Student: The target is a DUF1934 domain-containing protein from Bacillus: MPPRQTEQIPVTIQIKTVIQQGDDTETYRLTAFGQYQQTATAAYLRYEEVMDGDVGNVKTTIKVSETETLILRNGAVKMRMVLRPGIEVSGTYHSPHGIMETVITAQEIDHSFNGQTNEGIINLTYDLNVQGTLAGTYHLEIKFKEEQI

The starting nanobody, numbered sequentially, is: QVQLVESGGGSVQAGGSLRLSCAASGNIDRLMIMGWFRQGPGKEREGVASILTDDGRAYYTDSVKGRFTISQDNAKNTIYLQMNSLKPEDTAMYFCAGGEDFWGPLLSPSNYEYWGRGTQVTVSS

Predicted starting complex, target first:
């Protein structure tokens, strides 16, 4: 039986990122436009963002599946982040300043989508270590809804 | 790192059939999309068919719809292209391709980072 597949939905996206490092907390907000798609095995959120400081544009794909969440960033930076709750996953971060080794440990991953309203939310909590040092604990709240006419 | 190796090319008379295979090895769990491209003599490389590795959903260029079928094995390390009702204009070098993400048109070469060396298909009239 072929899996049921939902067409891509144009969405507006509001992302709140809270970064905690020791006693320091930084909060960033982003509004973007993108596409949401749900398949039999995963949900996909895709959007393009402009990075601070003239770094350039980055295309971001968030794939939420039953056992893991994948974040791909490609453009001015390049990163492949695999989020598995309670599991350390190694990776790399490519930036204009060089390539750094990363270790990501996810604490919490939540995803919901209301098909009646075409609205959804993705919540991610993970620790990021860079070159063996904790860079911070990241809390992402990603709200999206079908683009209004 | 992903390596792609095509096989199954050859010569056939118009109206005949061929089945191409592409074996993927290496970090194949990274592939979100795989596909077949072709390049005829003096022509640009064009997309033929693509498949989303998660659920097996397939996409085709118009000139092959109803004649060609892309599929994957259960382990998702091999894709196939069944080519039926072949025409002389299908003559080309056929390339297997794989990508770690996809944006925009699924038959666009920009979605694919990994490429095989190709296998020749020749269809005589």

Tutor: All structures and outcomes here are computed, not measured.

Student: Binder Arg30 rests against target Arg80, and binder Met32 grazes a patch including target Leu70. Which way does affinity move with Arg30His+Met32Leu?

Tutor: Upward, by prediction, so this becomes the parent. His30 still meets Arg80, Leu32 settles against Leu70, and binder Glu100 gains a salt bridge to target Lys78. Relieving repulsion between the arginines may help, but neither mutation is isolated.

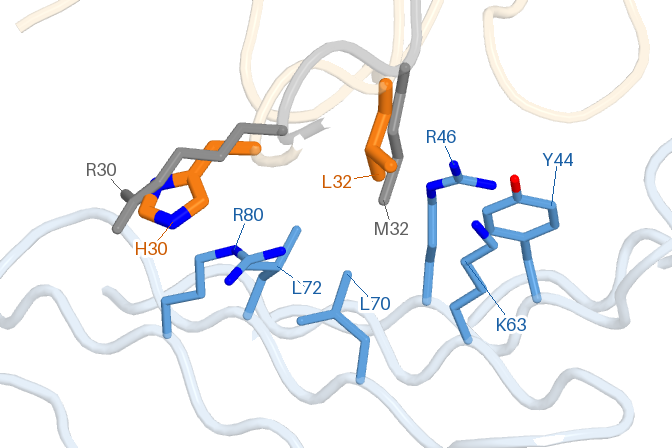
Arg30His+Met32Leu near target Leu70 and Arg80, with old side chains gray, new ones orange and target residues blue. Here and below, any dashes link polar atoms that lie close in one sampled model; only those that persist from model to model count as bonds in the text.

Student: Binder Asp29 grazes target Arg80, while Asp55 contacts target Thr41 and hydrogen-bonds to Ala40's backbone. Does Asp29Asn+Asp55Pro outperform the parent?

Tutor: No, it is predicted to underperform badly. The binder shifts, losing its salt bridges to target Lys63 and Lys78. Pro55 makes no lasting contact, and its rigid ring may distort the loop.

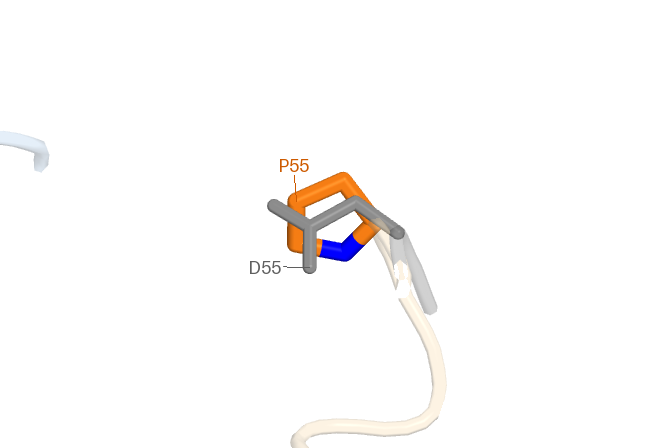
Asp55Pro, with the old binder laid onto the new pose.

Student: Binder Phe102 lies against target Tyr44 and Arg46. Weaker or stronger with Asp29Glu+Phe102His?

Tutor: Weaker, in the model. The binder moves, His102 only brushes Arg46, and Glu29 approaches target Glu68. Lost packing and charge repulsion could both contribute.

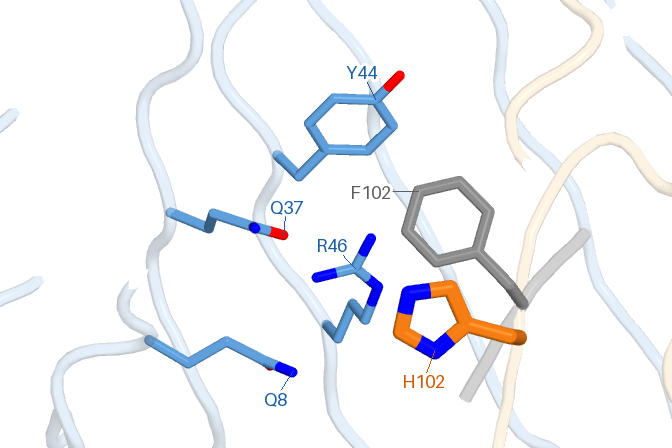
Phe102His near target Gln37, Tyr44 and Arg46.

Student: Binder Ala58, unlike Asp55, has no stable target contact. Where does affinity go with Asp55Met+Ala58Val?

Tutor: Sharply downward, by prediction. No reliable pose emerges, so contacts cannot explain the drop.

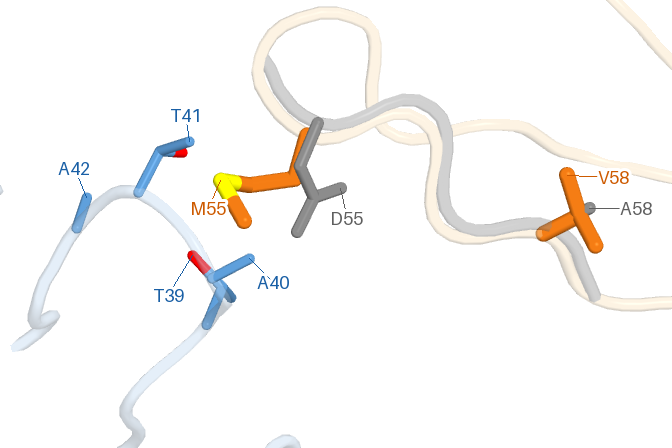
Asp55Met+Ala58Val laid onto the parent's pose, near target Ala40 and Thr41.

Student: Binder Arg57 skims target Arg4 and Thr6, and Phe102 still meets target Tyr44 and Arg46. Does Arg57Gln+Phe102Trp bind better than the parent?

Tutor: Yes, it is predicted to, and both mutations carry forward. Gln57 merely grazes Arg4. Trp102 keeps the packing and a backbone hydrogen bond with Arg46, and also reaches target Gln37. Its larger ring plausibly helps, though the mutations are not separated.

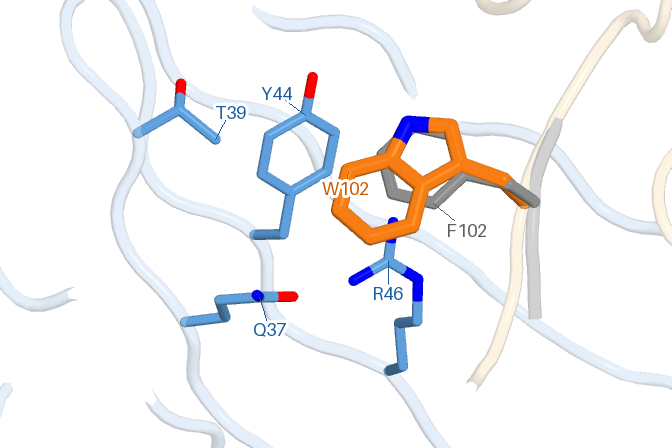
Phe102Trp near target Gln37, Tyr44 and Arg46.

Student: Binder Asp54 hydrogen-bonds to target Thr41 and salt-bridges to Lys63. Binder Asp101 hydrogen-bonds to target Thr61 and touches Leu72. Weaker or stronger with Asp54Gln+Asp101Tyr?

Tutor: Much weaker, as modelled, with no dependable pose. Glutamine lacks the charge for the salt bridge, and tyrosine may be too bulky beside Thr61.

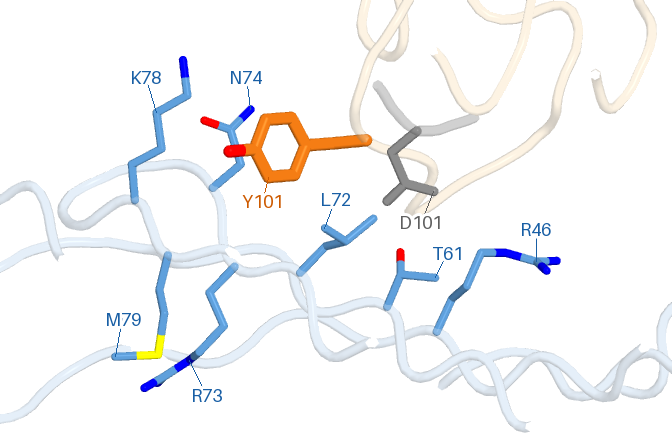
Asp101Tyr near target Arg46, Thr61 and Leu72.

Student: Binder Trp103 sits against target Arg46, Tyr47 and Lys59 and hydrogen-bonds to Thr61. Binder Glu113 has no regular partner. Which way does affinity move with Trp103Tyr+Glu113Arg?

Tutor: Steeply downward in the prediction, and the placement is uncertain. Tyrosine probably cannot reproduce tryptophan's broad surface and hydrogen-bond geometry, though the charge reversal may matter too.

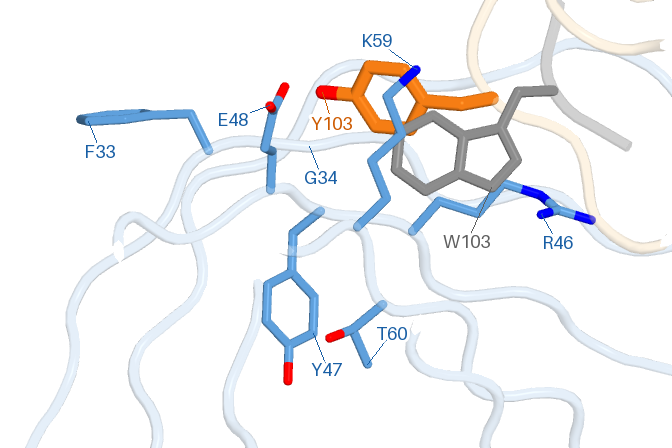
Trp103Tyr near target Arg46, Tyr47 and Lys59.

Student: Binder Leu32 touches target Leu70, while Ala58 has no consistent contact. Does Leu32Met+Ala58Pro outperform the parent?

Tutor: No, it is predicted to underperform. Met32 lies against target Tyr44 and Lys63 instead, and Pro58 brushes target Pro3. Leucine may suit the hydrophobic Leu70 better, or proline may strain the backbone.

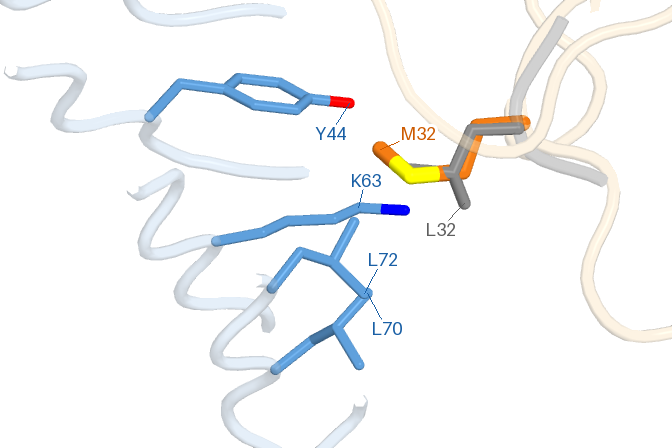
Leu32Met near target Tyr44, Lys63 and Leu70.

Student: Weaker or stronger with Leu32Ile+Asp54Thr, which changes the partners of target Leu70 and Lys63?

Tutor: Far weaker, by computation. The binder repositions, Ile32 only skims target Tyr44, and Thr54 finds no steady partner. Losing the salt bridges to target Lys63 and Lys78 probably contributes.

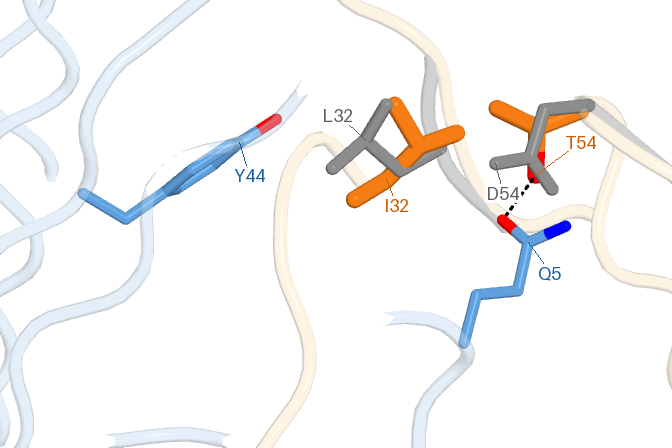
Leu32Ile+Asp54Thr near target Gln5 and Tyr44, with the old binder laid onto the new pose.

Student: Where does affinity go with Asp29Ser+Asp101Gly, replacing the aspartates beside target Arg80 and Thr61?

Tutor: Predicted affinity falls steeply, and no pose is convincing. Glycine has no side chain to offer Thr61 and may also loosen the CDR3 loop.

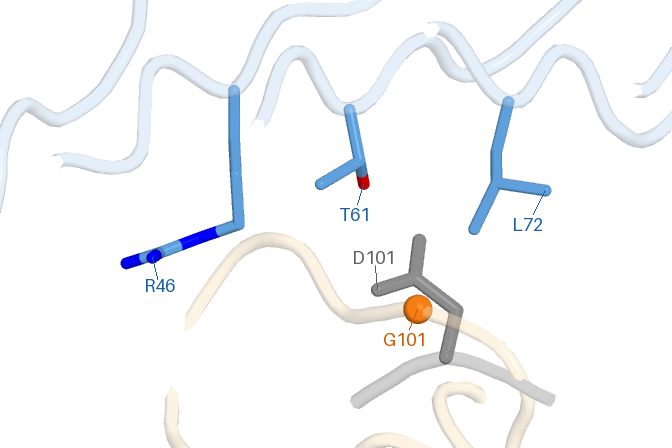
Asp101Gly near target Arg46, Thr61 and Leu72.

Student: Binder Leu52 just reaches target Thr39, and Trp103 bonds to target Thr61. Does Leu52Val+Trp103Tyr beat the parent?

Tutor: No, its modelled binding is far worse, with no settled pose. Tyr103 fares poorly with a different companion, which points toward the lost tryptophan.

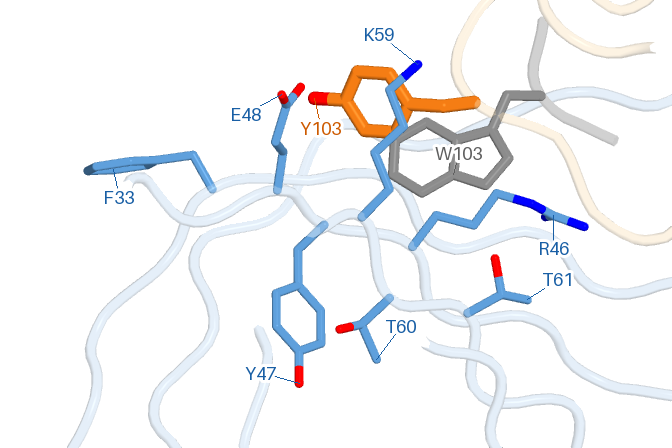
Trp103Tyr near target Arg46, Lys59 and Thr61.

Student: Weaker or stronger with Leu32Ile+Asp101Glu, at the contacts with target Leu70 and Thr61?

Tutor: Much weaker, by prediction, without a trustworthy pose. Glutamate keeps the charge, so its extra length may be the problem, but isoleucine could also be responsible.

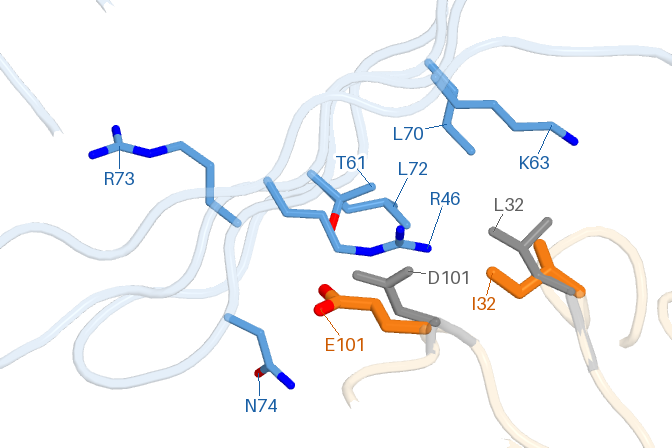
Leu32Ile+Asp101Glu laid onto the parent's pose, near target Thr61, Leu70 and Leu72.

Student: Binder Asp54 pairs with target Lys63, and Trp102 covers target Gln37, Tyr44 and Arg46. Which way does affinity move with Asp54Leu+Trp102Tyr?

Tutor: Far downward, as computed, leaving the pose unresolved. Leucine cannot make aspartate's polar contacts, and the smaller ring probably covers less surface.

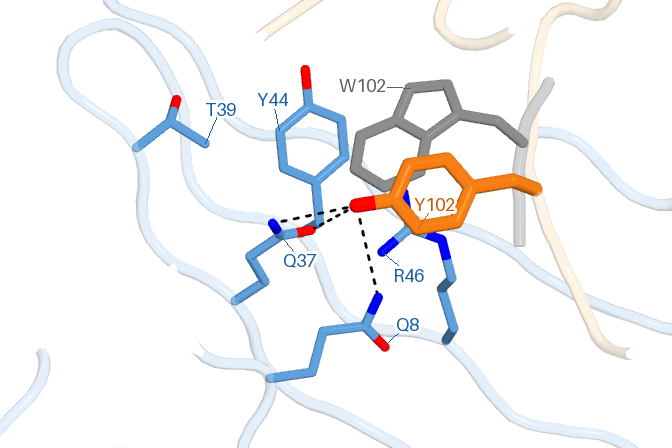
Trp102Tyr near target Gln37, Tyr44 and Arg46.

Student: Binder Asp55 leans on target Thr41. Does Asp55Thr+Trp102Asp, which changes that same tryptophan, outperform the parent?

Tutor: No, it is predicted to fall far short, with no clear placement. A negative charge near target Arg46 seems a poor substitute for aromatic packing, although Thr55 may share the blame.

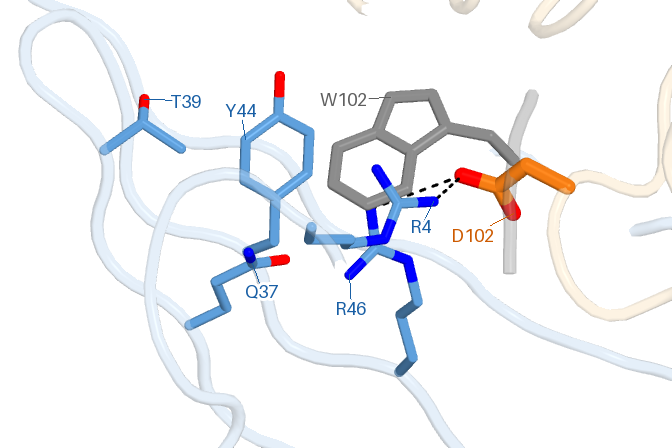
Trp102Asp near target Gln37, Tyr44 and Arg46.

Student: Weaker or stronger with Asp29Glu+Leu32Ile, at the residues facing target Arg80 and Leu70?

Tutor: Far weaker, in the model. Glu29 still grazes Arg80, but Ile32 leaves Leu70 and only brushes target Tyr44 and Lys63. Binder Asp55 loses its packing and Glu100 its salt bridge. Isoleucine branches closer to the backbone than leucine, which may spoil the fit.

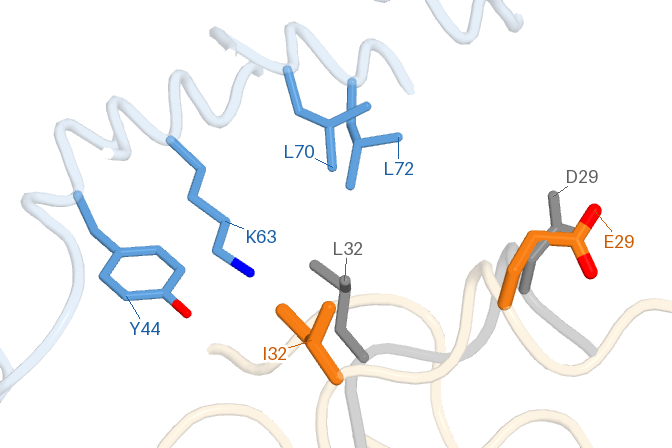
Asp29Glu+Leu32Ile, with target Tyr44, Lys63 and Leu70.

Student: Where does affinity go with Asp29Asn+Asp54Ser, neutralizing the aspartates by target Arg80 and Lys63?

Tutor: Downward, by prediction. Asn29 still skims Arg80, while Ser54 only grazes target Thr41, Tyr44 and Lys63. Binder Leu52 gains packing against target Thr39, apparently too little to offset the lost bridges to Lys63 and Lys78.

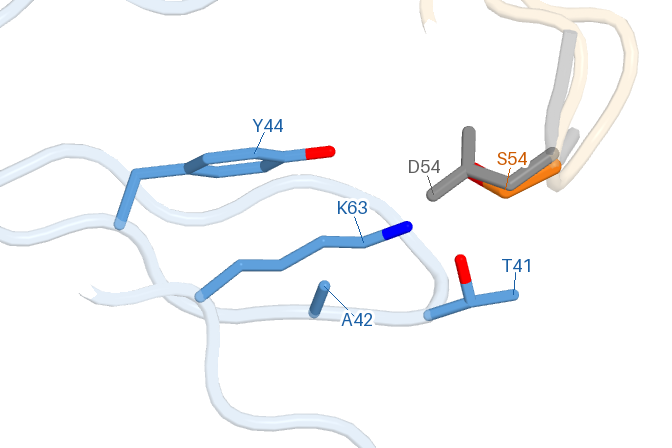
Asp54Ser near target Thr41, Tyr44 and Lys63.

Student: Does Asp54Thr+Trp103Tyr, changing hydrogen-bond partners of target Thr41 and Thr61, outperform the parent?

Tutor: No, its expected binding is much poorer, and no pose is credible. That fits the other designs carrying either mutation, without separating their effects.

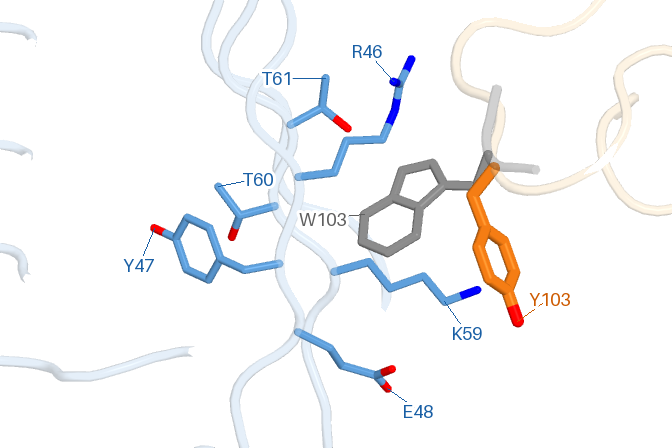
Trp103Tyr laid onto the parent's pose, near target Arg46, Tyr47 and Thr61.

Student: Which design is best overall?

Tutor: The one with Arg30His+Met32Leu+Arg57Gln+Phe102Trp, which has a confidently modelled interface and is predicted to bind far better than the start: QVQLVESGGGSVQAGGSLRLSCAASGNIDHLLIMGWFRQGPGKEREGVASILTDDGQAYYTDSVKGRFTISQDNAKNTIYLQMNSLKPEDTAMYFCAGGEDWWGPLLSPSNYEYWGRGTQVTVSS

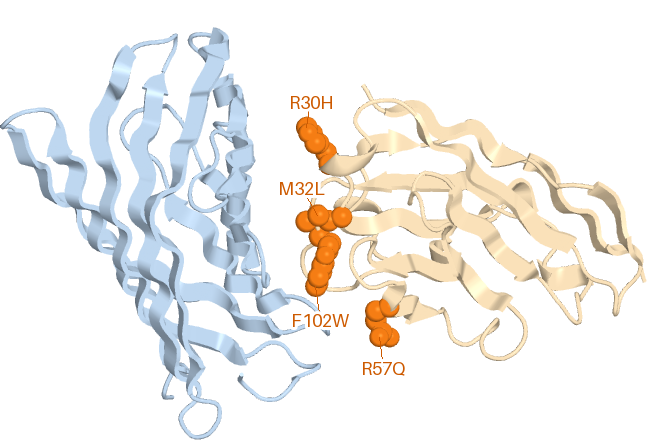
The final complex, with target pale blue, binder pale orange and mutated side chains as orange spheres.

Student: What does this target want from a binder?

Tutor: The predictions favor a CDR3 that covers the target's strands: Trp102 against Gln37, Tyr44 and Arg46, Trp103 against Arg46, Tyr47 and Lys59, and the short Asp101 bonded to Thr61. They favor the binder's acidic Asp54 and Glu100 opposite target Lys63 and Lys78, and Asp55 beside target Thr41. In CDR1, they prefer leucine at 32 against target Leu70, and histidine over arginine at 30 beside target Arg80.

They disfavor smaller side chains at binder positions 102 and 103, isoleucine at 32, proline at 55 or 58, and replacing Asp54 or Asp101. Because the mutations come in pairs, each single-position preference remains an inference.